# Substitutions in a nanobody designed against a bacterial carbonic anhydrase

A leucine on a helix otherwise rich in charged side chains marked the site on the target, a bacterial carbonic anhydrase. The binder was a 122-residue nanobody. Binding was never measured; all structures and outcomes described here were computed.

Target sequence: MDAIDRAAMNSRLHYIGMAARTAEPMWKLAVLTCMDARLDVHAMLGLRPGDAHVIRNAGGRATADSIRALSISQAALGTREVMVIHHTDCAVGRFSQHELAERIAQATGQPFNEDFGTFTDPIEAVKEDVGRLRLSPHLAHREKIRGFMYELATSKLSEV

Starting nanobody: QVQLQESGGGLVQAGGSLRLSCAASGRFGSRIVFGWFRQAPGKEREFVAAVNWSDGGTYNADSVKGRFTISRDNAKNTVSLQMNSLKPEDTAVYYCAANDKYSLEEESFDYWGQGTQVTVSS

Predicted starting complex, target first:
């Protein structure tokens, strides 16, 4: 049984009550964070289904696509605050731009010329993403955009 | 490397306006942000406003929101700060600065001009 079959089978046991919930997040919060499988974002932040938007990508980076998602989150779905969360053992921080490009090209046989969002200083990476979001002309609410570092070893969340 | 030269400072009466200009030259990275900082005598340098060079998006400090407008001119490689409704507390040396990190944090700005004096009399 492959992983997709397992996940689909487990889905048959899932139930949540949706009758009292709207599409607008109850906390008016959007979270941008890393896709790392070790991050349980709802548990980390005490979120219940319907409380916040959770947007995830490689590195938790502010990109054209995450800005697009945040723009919709704010303008159409009522969020007003953004929480950017990076973590202490990010793969995007372990590899250089060149190293990732080379690994992908070797694995696929195709060169891939893309900004992978690599960084050397994890604190600076959080500040870069917060700055990019605060500067974005496409976000309706930029007053409360804050950056955090999650320490995997201790489960501690610290504002940057 | 980026080189920055401010101009347009001077003496102005409270309620007046002034326009600062920053001439930028050199090689701009794709994440280049230009900003204005200011430092009053005996005080720490503080952030005023910033602009993302590529898309023109801006961010202003709360103390100047609604009064100051930062803008850029890609053709002339200049960044400007329009300062309206000036107050004596706006008296400071104003610095143009830049970083190639999208950052608004002062410590991330690697390139700085020499500064231009703005004095607002009551």
């Amino acid at each position: 049984m492959d992983a997709i079959d397992r996940a689909a089978m487990n889905s048959r046991l899932h139930y949540i009550g949706m009758a009292a919930r709207t599409a607008e997040p109850m906390w008016k919060l959007a979270v941008l964070t890393c896709m790392d499988a070790r991050l349980d974002v709802h548990a980390m932040l005490g979120l219940r289904p319907g409380d916040a938007h959770v947007i995830r990508n490689a590195g938790g980076r502010a990109t054209a696509d995450s800005i697009r998602a945040l723009s919709i989150s704010q303008a159409a779905l009522g969020t007003r605050e953004v929480m950017v969360i990076h973590h202490t053992d990010c793969a995007v921080g372990r590899f250089s731009q060149h190293e990732l490009a080379e690994r992908i090209a070797q694995a696929t046989g195709q060169p891939f010329n893309e900004d992978f969002g690599t960084f050397t200083d994890p604190i600076e990476a959080v500040k870069e993403d917060v700055g990019r979001l605060r500067l974005s002309p496409h976000l309706a609410h930029r007053e409360k955009i804050r950056g955090f570092m999650y320490e995997l070893a201790t489960s501690k969340l610290s504002e940057v | 490397q980026v080189q920055l030269q401010e101009s347009g400072g001077g003496l102005v009466q409270a309620g007046g306006s002034l326009r600062l200009s920053c001439a930028a030259s050199g090689r701009f990275g794709s994440r280049i942000v230009f900003g204005w900082f200011r430092q009053a005598p005996g005080k720490e340098r503080e952030f005023v406003a910033a602009v993302n060079w590529s898309d023109g998006g801006t961010y202003n400090a709360d103390s100047v929101k609604g009064r100051f407008t930062i803008s850029r001119d890609n053709a002339k490689n200049t960044v400007s700060l329009q300062m309206n409704s000036l107050k004596p507390e706006d008296t400071a040396v104003y610095y143009c600065a830049a970083n190639d990190k999208y950052s608004l944090e002062e410590e991330s700005f690697d390139y700085w001009g020499q500064g231009t004096q703005v004095t607002v009399s009551s």

Residues are numbered sequentially along each chain, not by an antibody scheme. In the starting model, all three binding loops met the target's leucine, L135, through V33 (CDR1), N52 (CDR2) and L104 (CDR3). Target E124, K127, E128, R132 and R134 supplied the helical charges, while P137 and R142 lay in the following loop.

## R31K and Y102L

The mutant combining R31K in CDR1 with Y102L in CDR3 was predicted to bind on par with the starting design, which was retained. Binder R31 had formed salt bridges with target D115 and E128 while lying near the like-charged R61; lysine kept only E128. L102 rested against target E128 and R132, as tyrosine had. Binder Y59 gained target R142, but contacts with target P137, K127 and E124 disappeared, so gains and losses may have cancelled.

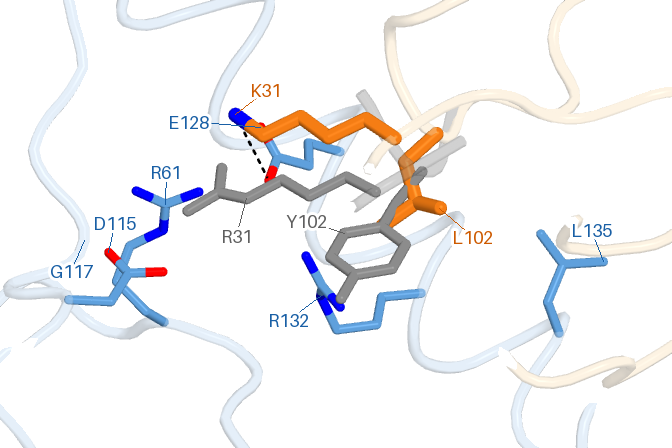
R31K and Y102L near target R61, D115, E128 and R132, with old side chains gray, new ones orange and target residues blue. Here and below, any dashes link polar atoms that lie close in one sampled model; a bond that most other predictions lack is treated as absent in the text.

## L104I

L104I in CDR3 gave worse predicted binding and was dropped. Leucine had lain against target G131, R134 and L135, whereas the mutant could not be placed reliably. Isoleucine branches closer to the backbone and may have fitted this helical surface less well.

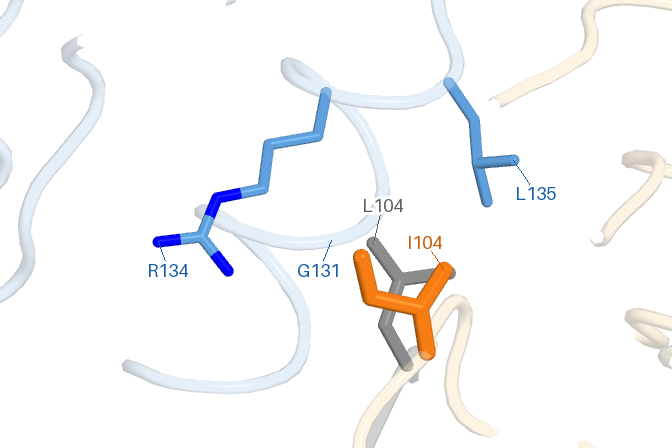
L104I beside target G131, R134 and L135.

## G57L and K101F

Introducing G57L in CDR2 and K101F in CDR3 greatly loosened the modelled grip. G57 had only grazed target L135 and P137, and K101 target E128. Either position may have lacked room for a bulky hydrophobic group, but no dependable pose emerged to show which.

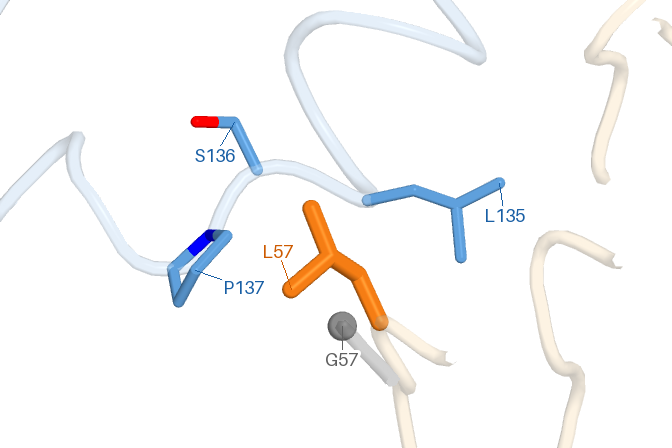
G57L beside target L135, S136 and P137.

## D55E and G57N

The CDR2 mutant with D55E and G57N looked, in prediction, like a far worse binder than the starting design. D55 had leaned on target P137, with G57 close by. The mutant's placement was uncertain, although enlarging both residues could have crowded the loop.

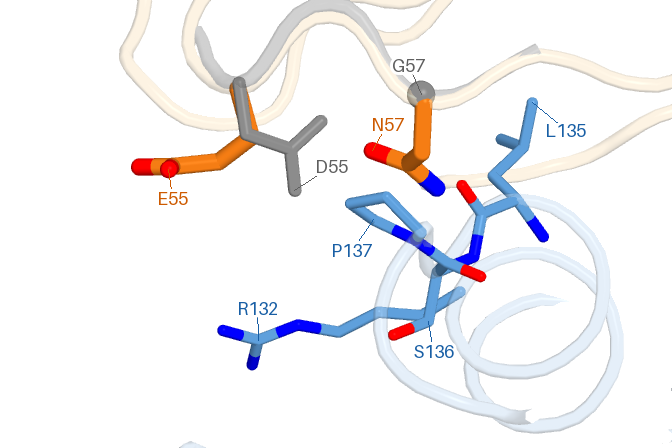
D55E and G57N, overlaid on the earlier pose, near target L135, S136 and P137.

## V33W

Predicted binding after V33W in CDR1 was much weaker. Valine had made a compact hydrophobic contact with target L135. No reliable complex was obtained with tryptophan, whose ring was probably too large for the space.

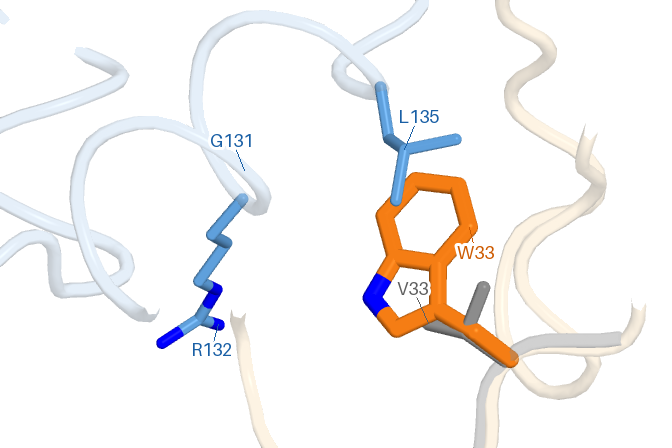
V33W, overlaid on the earlier pose, near target G131, R132 and L135.

## D55W and Y102D

D55W with Y102D produced a large decrease in computed binding and left the pose unresolved. One substitution added bulk where the binder had met target P137. The other exchanged an aromatic ring for a negative charge where it had met target E128. Crowding, repulsion or both could have been responsible.

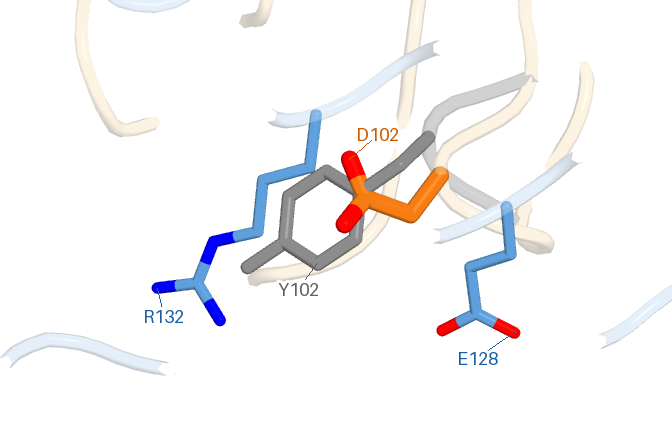
Y102D, overlaid on the earlier pose, near target E128 and R132.

## T58M and L104W

With T58M in CDR2 and L104W in CDR3, the binder was predicted to be far looser than the starting design, still the best design so far. T58 had made a backbone hydrogen bond to target R142, and L104 had fitted against target G131, R134 and L135. Tryptophan may have overfilled that patch, but the pose was unreliable and the two effects were inseparable.

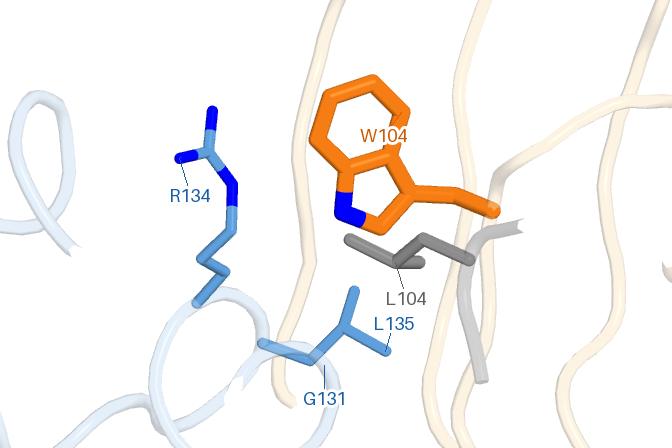
L104W beside target G131, R134 and L135.

## K101G

K101G in CDR3 gave better predicted binding, and this mutant became the best design so far. Glycine, like lysine, only brushed target E128, but its neighbours engaged: Y102 gained a backbone hydrogen bond to E128, and S103 settled against target K127. Binder R31 lost both its bridge to target D115 and its proximity to R61, while binder N52 left L135. Glycine's flexibility, or the removal of a positive charge, may have let the loops seat more favorably.

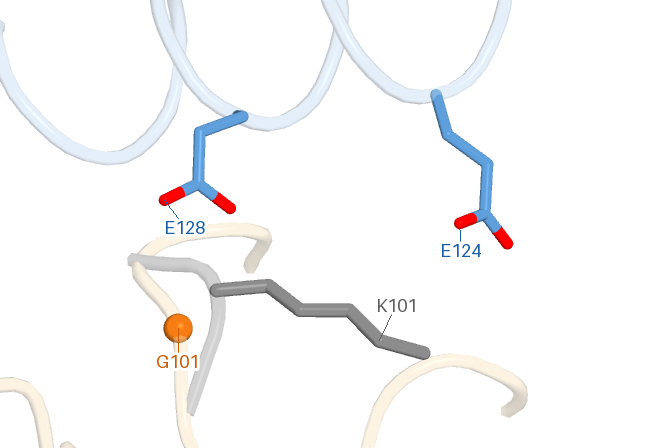
K101G near target E124 and E128.

## G101H

Placing G101H on the best design so far loosened its modelled grip, so glycine stayed. Histidine made fuller contact with target E128, but the Y102 hydrogen bond vanished, binder S103 and E105 left target K127, and R31 returned toward target D115 and R61. The local gain apparently came at the expense of the wider loop arrangement.

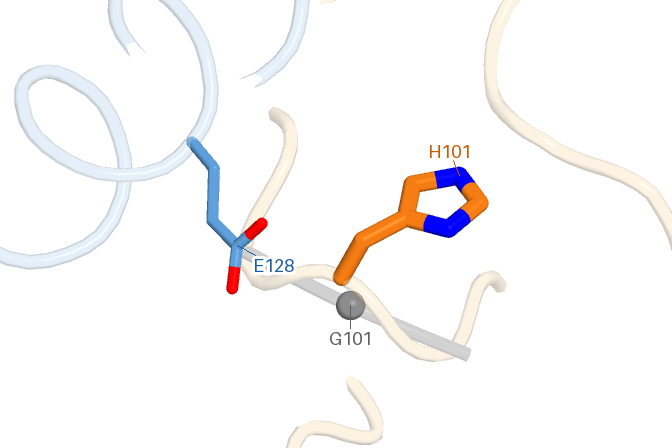
G101H beside target E128.

## Y102K and L104R

The mutant with Y102K and L104R was modelled as a far worse binder than the K101G design, with no trustworthy pose. The original side chains had covered target R132, R134 and L135. Their replacements probably sacrificed hydrophobic contact and brought positive charges toward the target's arginines.

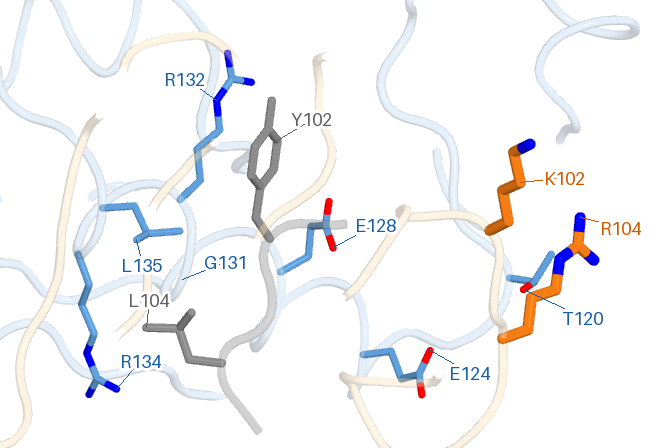
Y102K and L104R, overlaid on the earlier pose, near target E128, R132, R134 and L135.

## R31H and Y102Q

Binding after R31H and Y102Q was expected to be much weaker. R31 had paired with target E128, while Y102 had bonded to E128 through its backbone and lain against R132. Histidine is mostly neutral and glutamine lacks a ring, so both interactions may have suffered, though the model was too uncertain to confirm this.

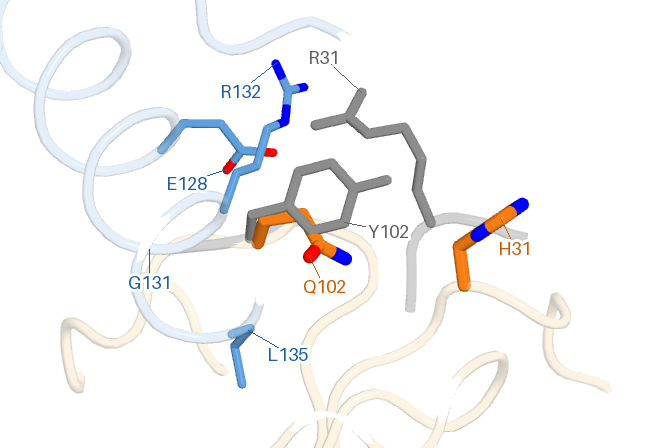
R31H and Y102Q near target E128, R132 and L135.

## S103R

S103R in CDR3 decreased predicted binding and was not kept. Where serine had simply touched target K127, arginine also reached E128 and formed a salt bridge with E124, but brought its charge close to K127. The Y102 hydrogen bond and the E105 contact with K127 were lost, and R31 again approached target D115 and R61. These changes seemingly outweighed the new salt bridge.

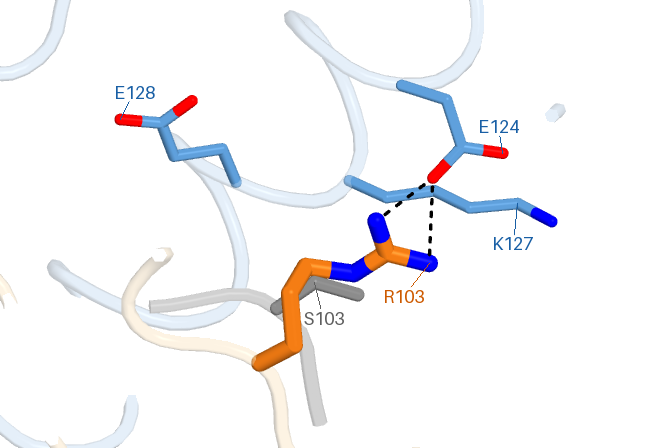
S103R among target E124, K127 and E128.

## L104I in the K101G background

With L104I, the binder was predicted to be looser than the best design so far. Isoleucine held target L135 but lost R134; binder N52 regained L135, and D55 left target P137. The same outcome in both backgrounds suggested that leucine's shape mattered beyond its hydrophobicity.

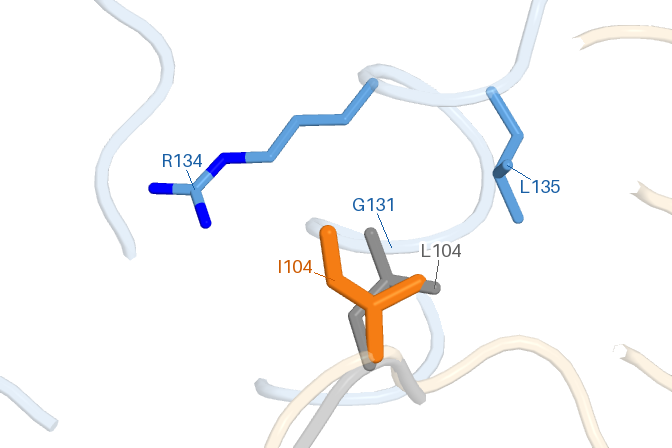
L104I beside target G131, R134 and L135.

## G57S and T58S

G57S with T58S gave worse predicted binding, and the pair was discarded. S57 added a hydrogen bond to the backbone of target L135, S58 preserved the bond to R142, and binder Y59 gained contact with both. However, V33 and D55 lost target L135 and P137, respectively, and binder D62 approached the like-charged target E143. CDR2 may have shifted unfavorably.

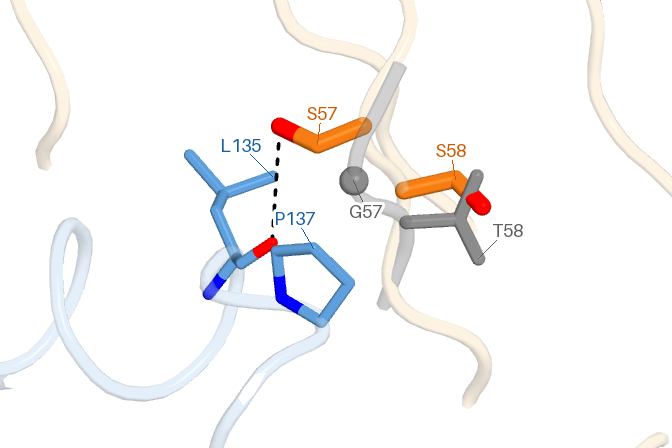
G57S and T58S near target L135 and P137.

## R31K and G101K

Adding R31K and G101K left the modelled grip about unchanged, and the K101G design was retained. With lysine back at 101, the Y102 hydrogen bond and the S103 contact were lost, while K31 bridged to and lay against target E128. This mutant differed from the start only by R31K, suggesting that lysine helped in its own right, perhaps by avoiding target R61.

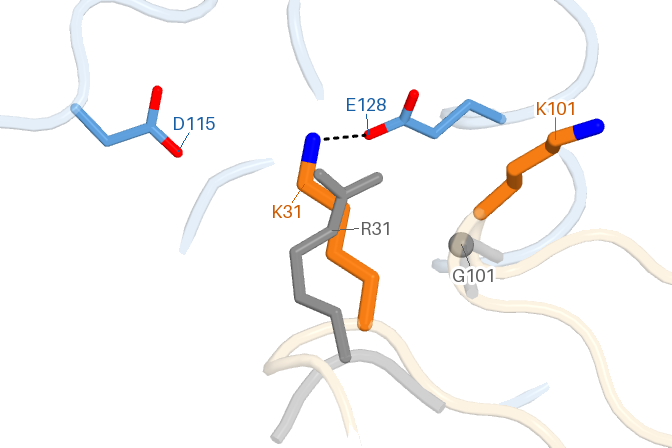
R31K and G101K near target D115 and E128.

## D55M

The D55M mutant looked, in the model, like a worse binder than the best design so far. Methionine touched target P137 just as aspartate had, and the contacts did not explain the decline.

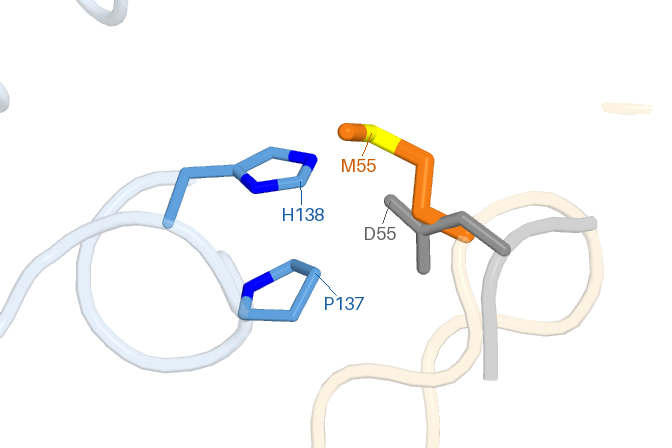
D55M beside target P137 and H138.

## R31S and V33I

Predicted binding after R31S and V33I in CDR1 was weaker. I33 maintained contact with target L135, but the short, neutral S31 found no stable partner. Loss of the salt bridge to target E128 was a plausible cause, although the larger isoleucine may have contributed.

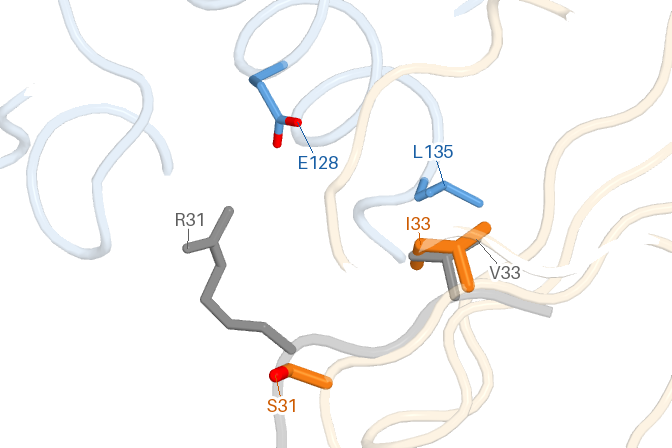
R31S and V33I near target E128 and L135.

## R31K and T58S

R31K with T58S increased computed binding over the K101G design, and both were carried forward. K31 kept the salt bridge with target E128, and S58 the backbone hydrogen bond to target R142. The unchanged contacts offered no explanation, and neither substitution was tested alone in this background.

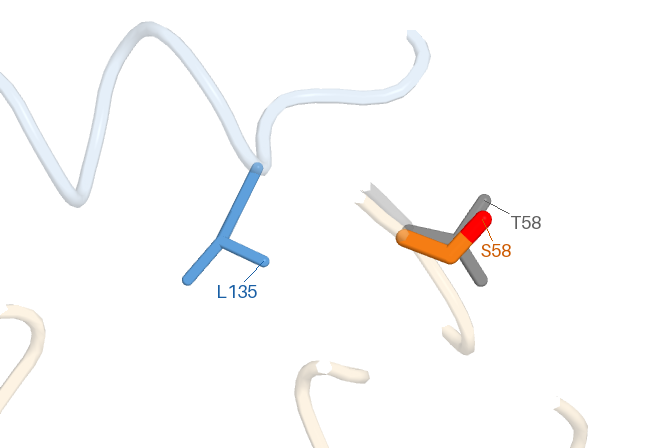
T58S near target L135.

## What the predictions favored

The best design overall carried R31K, T58S and K101G. It was predicted to bind far better than the start, with moderate confidence in its interface.

Final nanobody: QVQLQESGGGLVQAGGSLRLSCAASGRFGSKIVFGWFRQAPGKEREFVAAVNWSDGGSYNADSVKGRFTISRDNAKNTVSLQMNSLKPEDTAVYYCAANDGYSLEEESFDYWGQGTQVTVSS

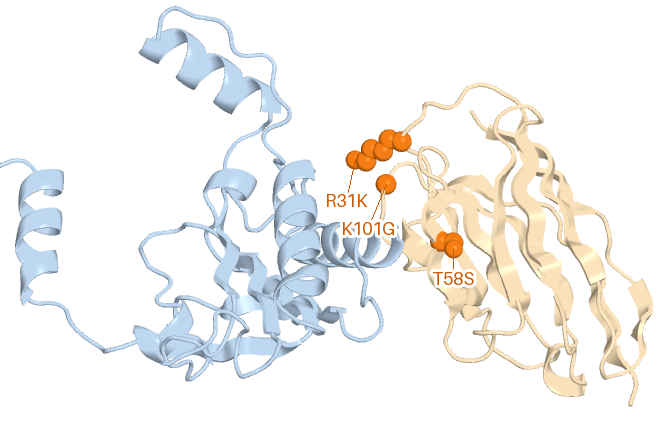
The final complex, with the target pale blue, the binder pale orange and side chains that differ from the start as orange spheres.

The predictions favored modest aliphatic side chains against target L135, namely binder V33 and L104, flanked by Y102 across target E128 and R132 and by Y59 on R134. Around this core they favored a positive residue at binder position 31, apparently best as lysine, to pair with target E128. Glycine at 101 suited a CDR3 in which S103, E105 and E107 met target K127 and S108 bonded to E124. In CDR2, the preferred arrangement had D55 against target P137, glycine at 57, and a small hydroxyl residue at 58 with a backbone bond to R142.

The predictions disfavored tryptophan at binder position 33, methionine at 55, histidine at 101, arginine at 103 and even isoleucine at 104. Mutants that enlarged G57, put a charged or amide side chain at 102, or added bulk or charge at 104 also fared poorly, although those substitutions were only tested in pairs.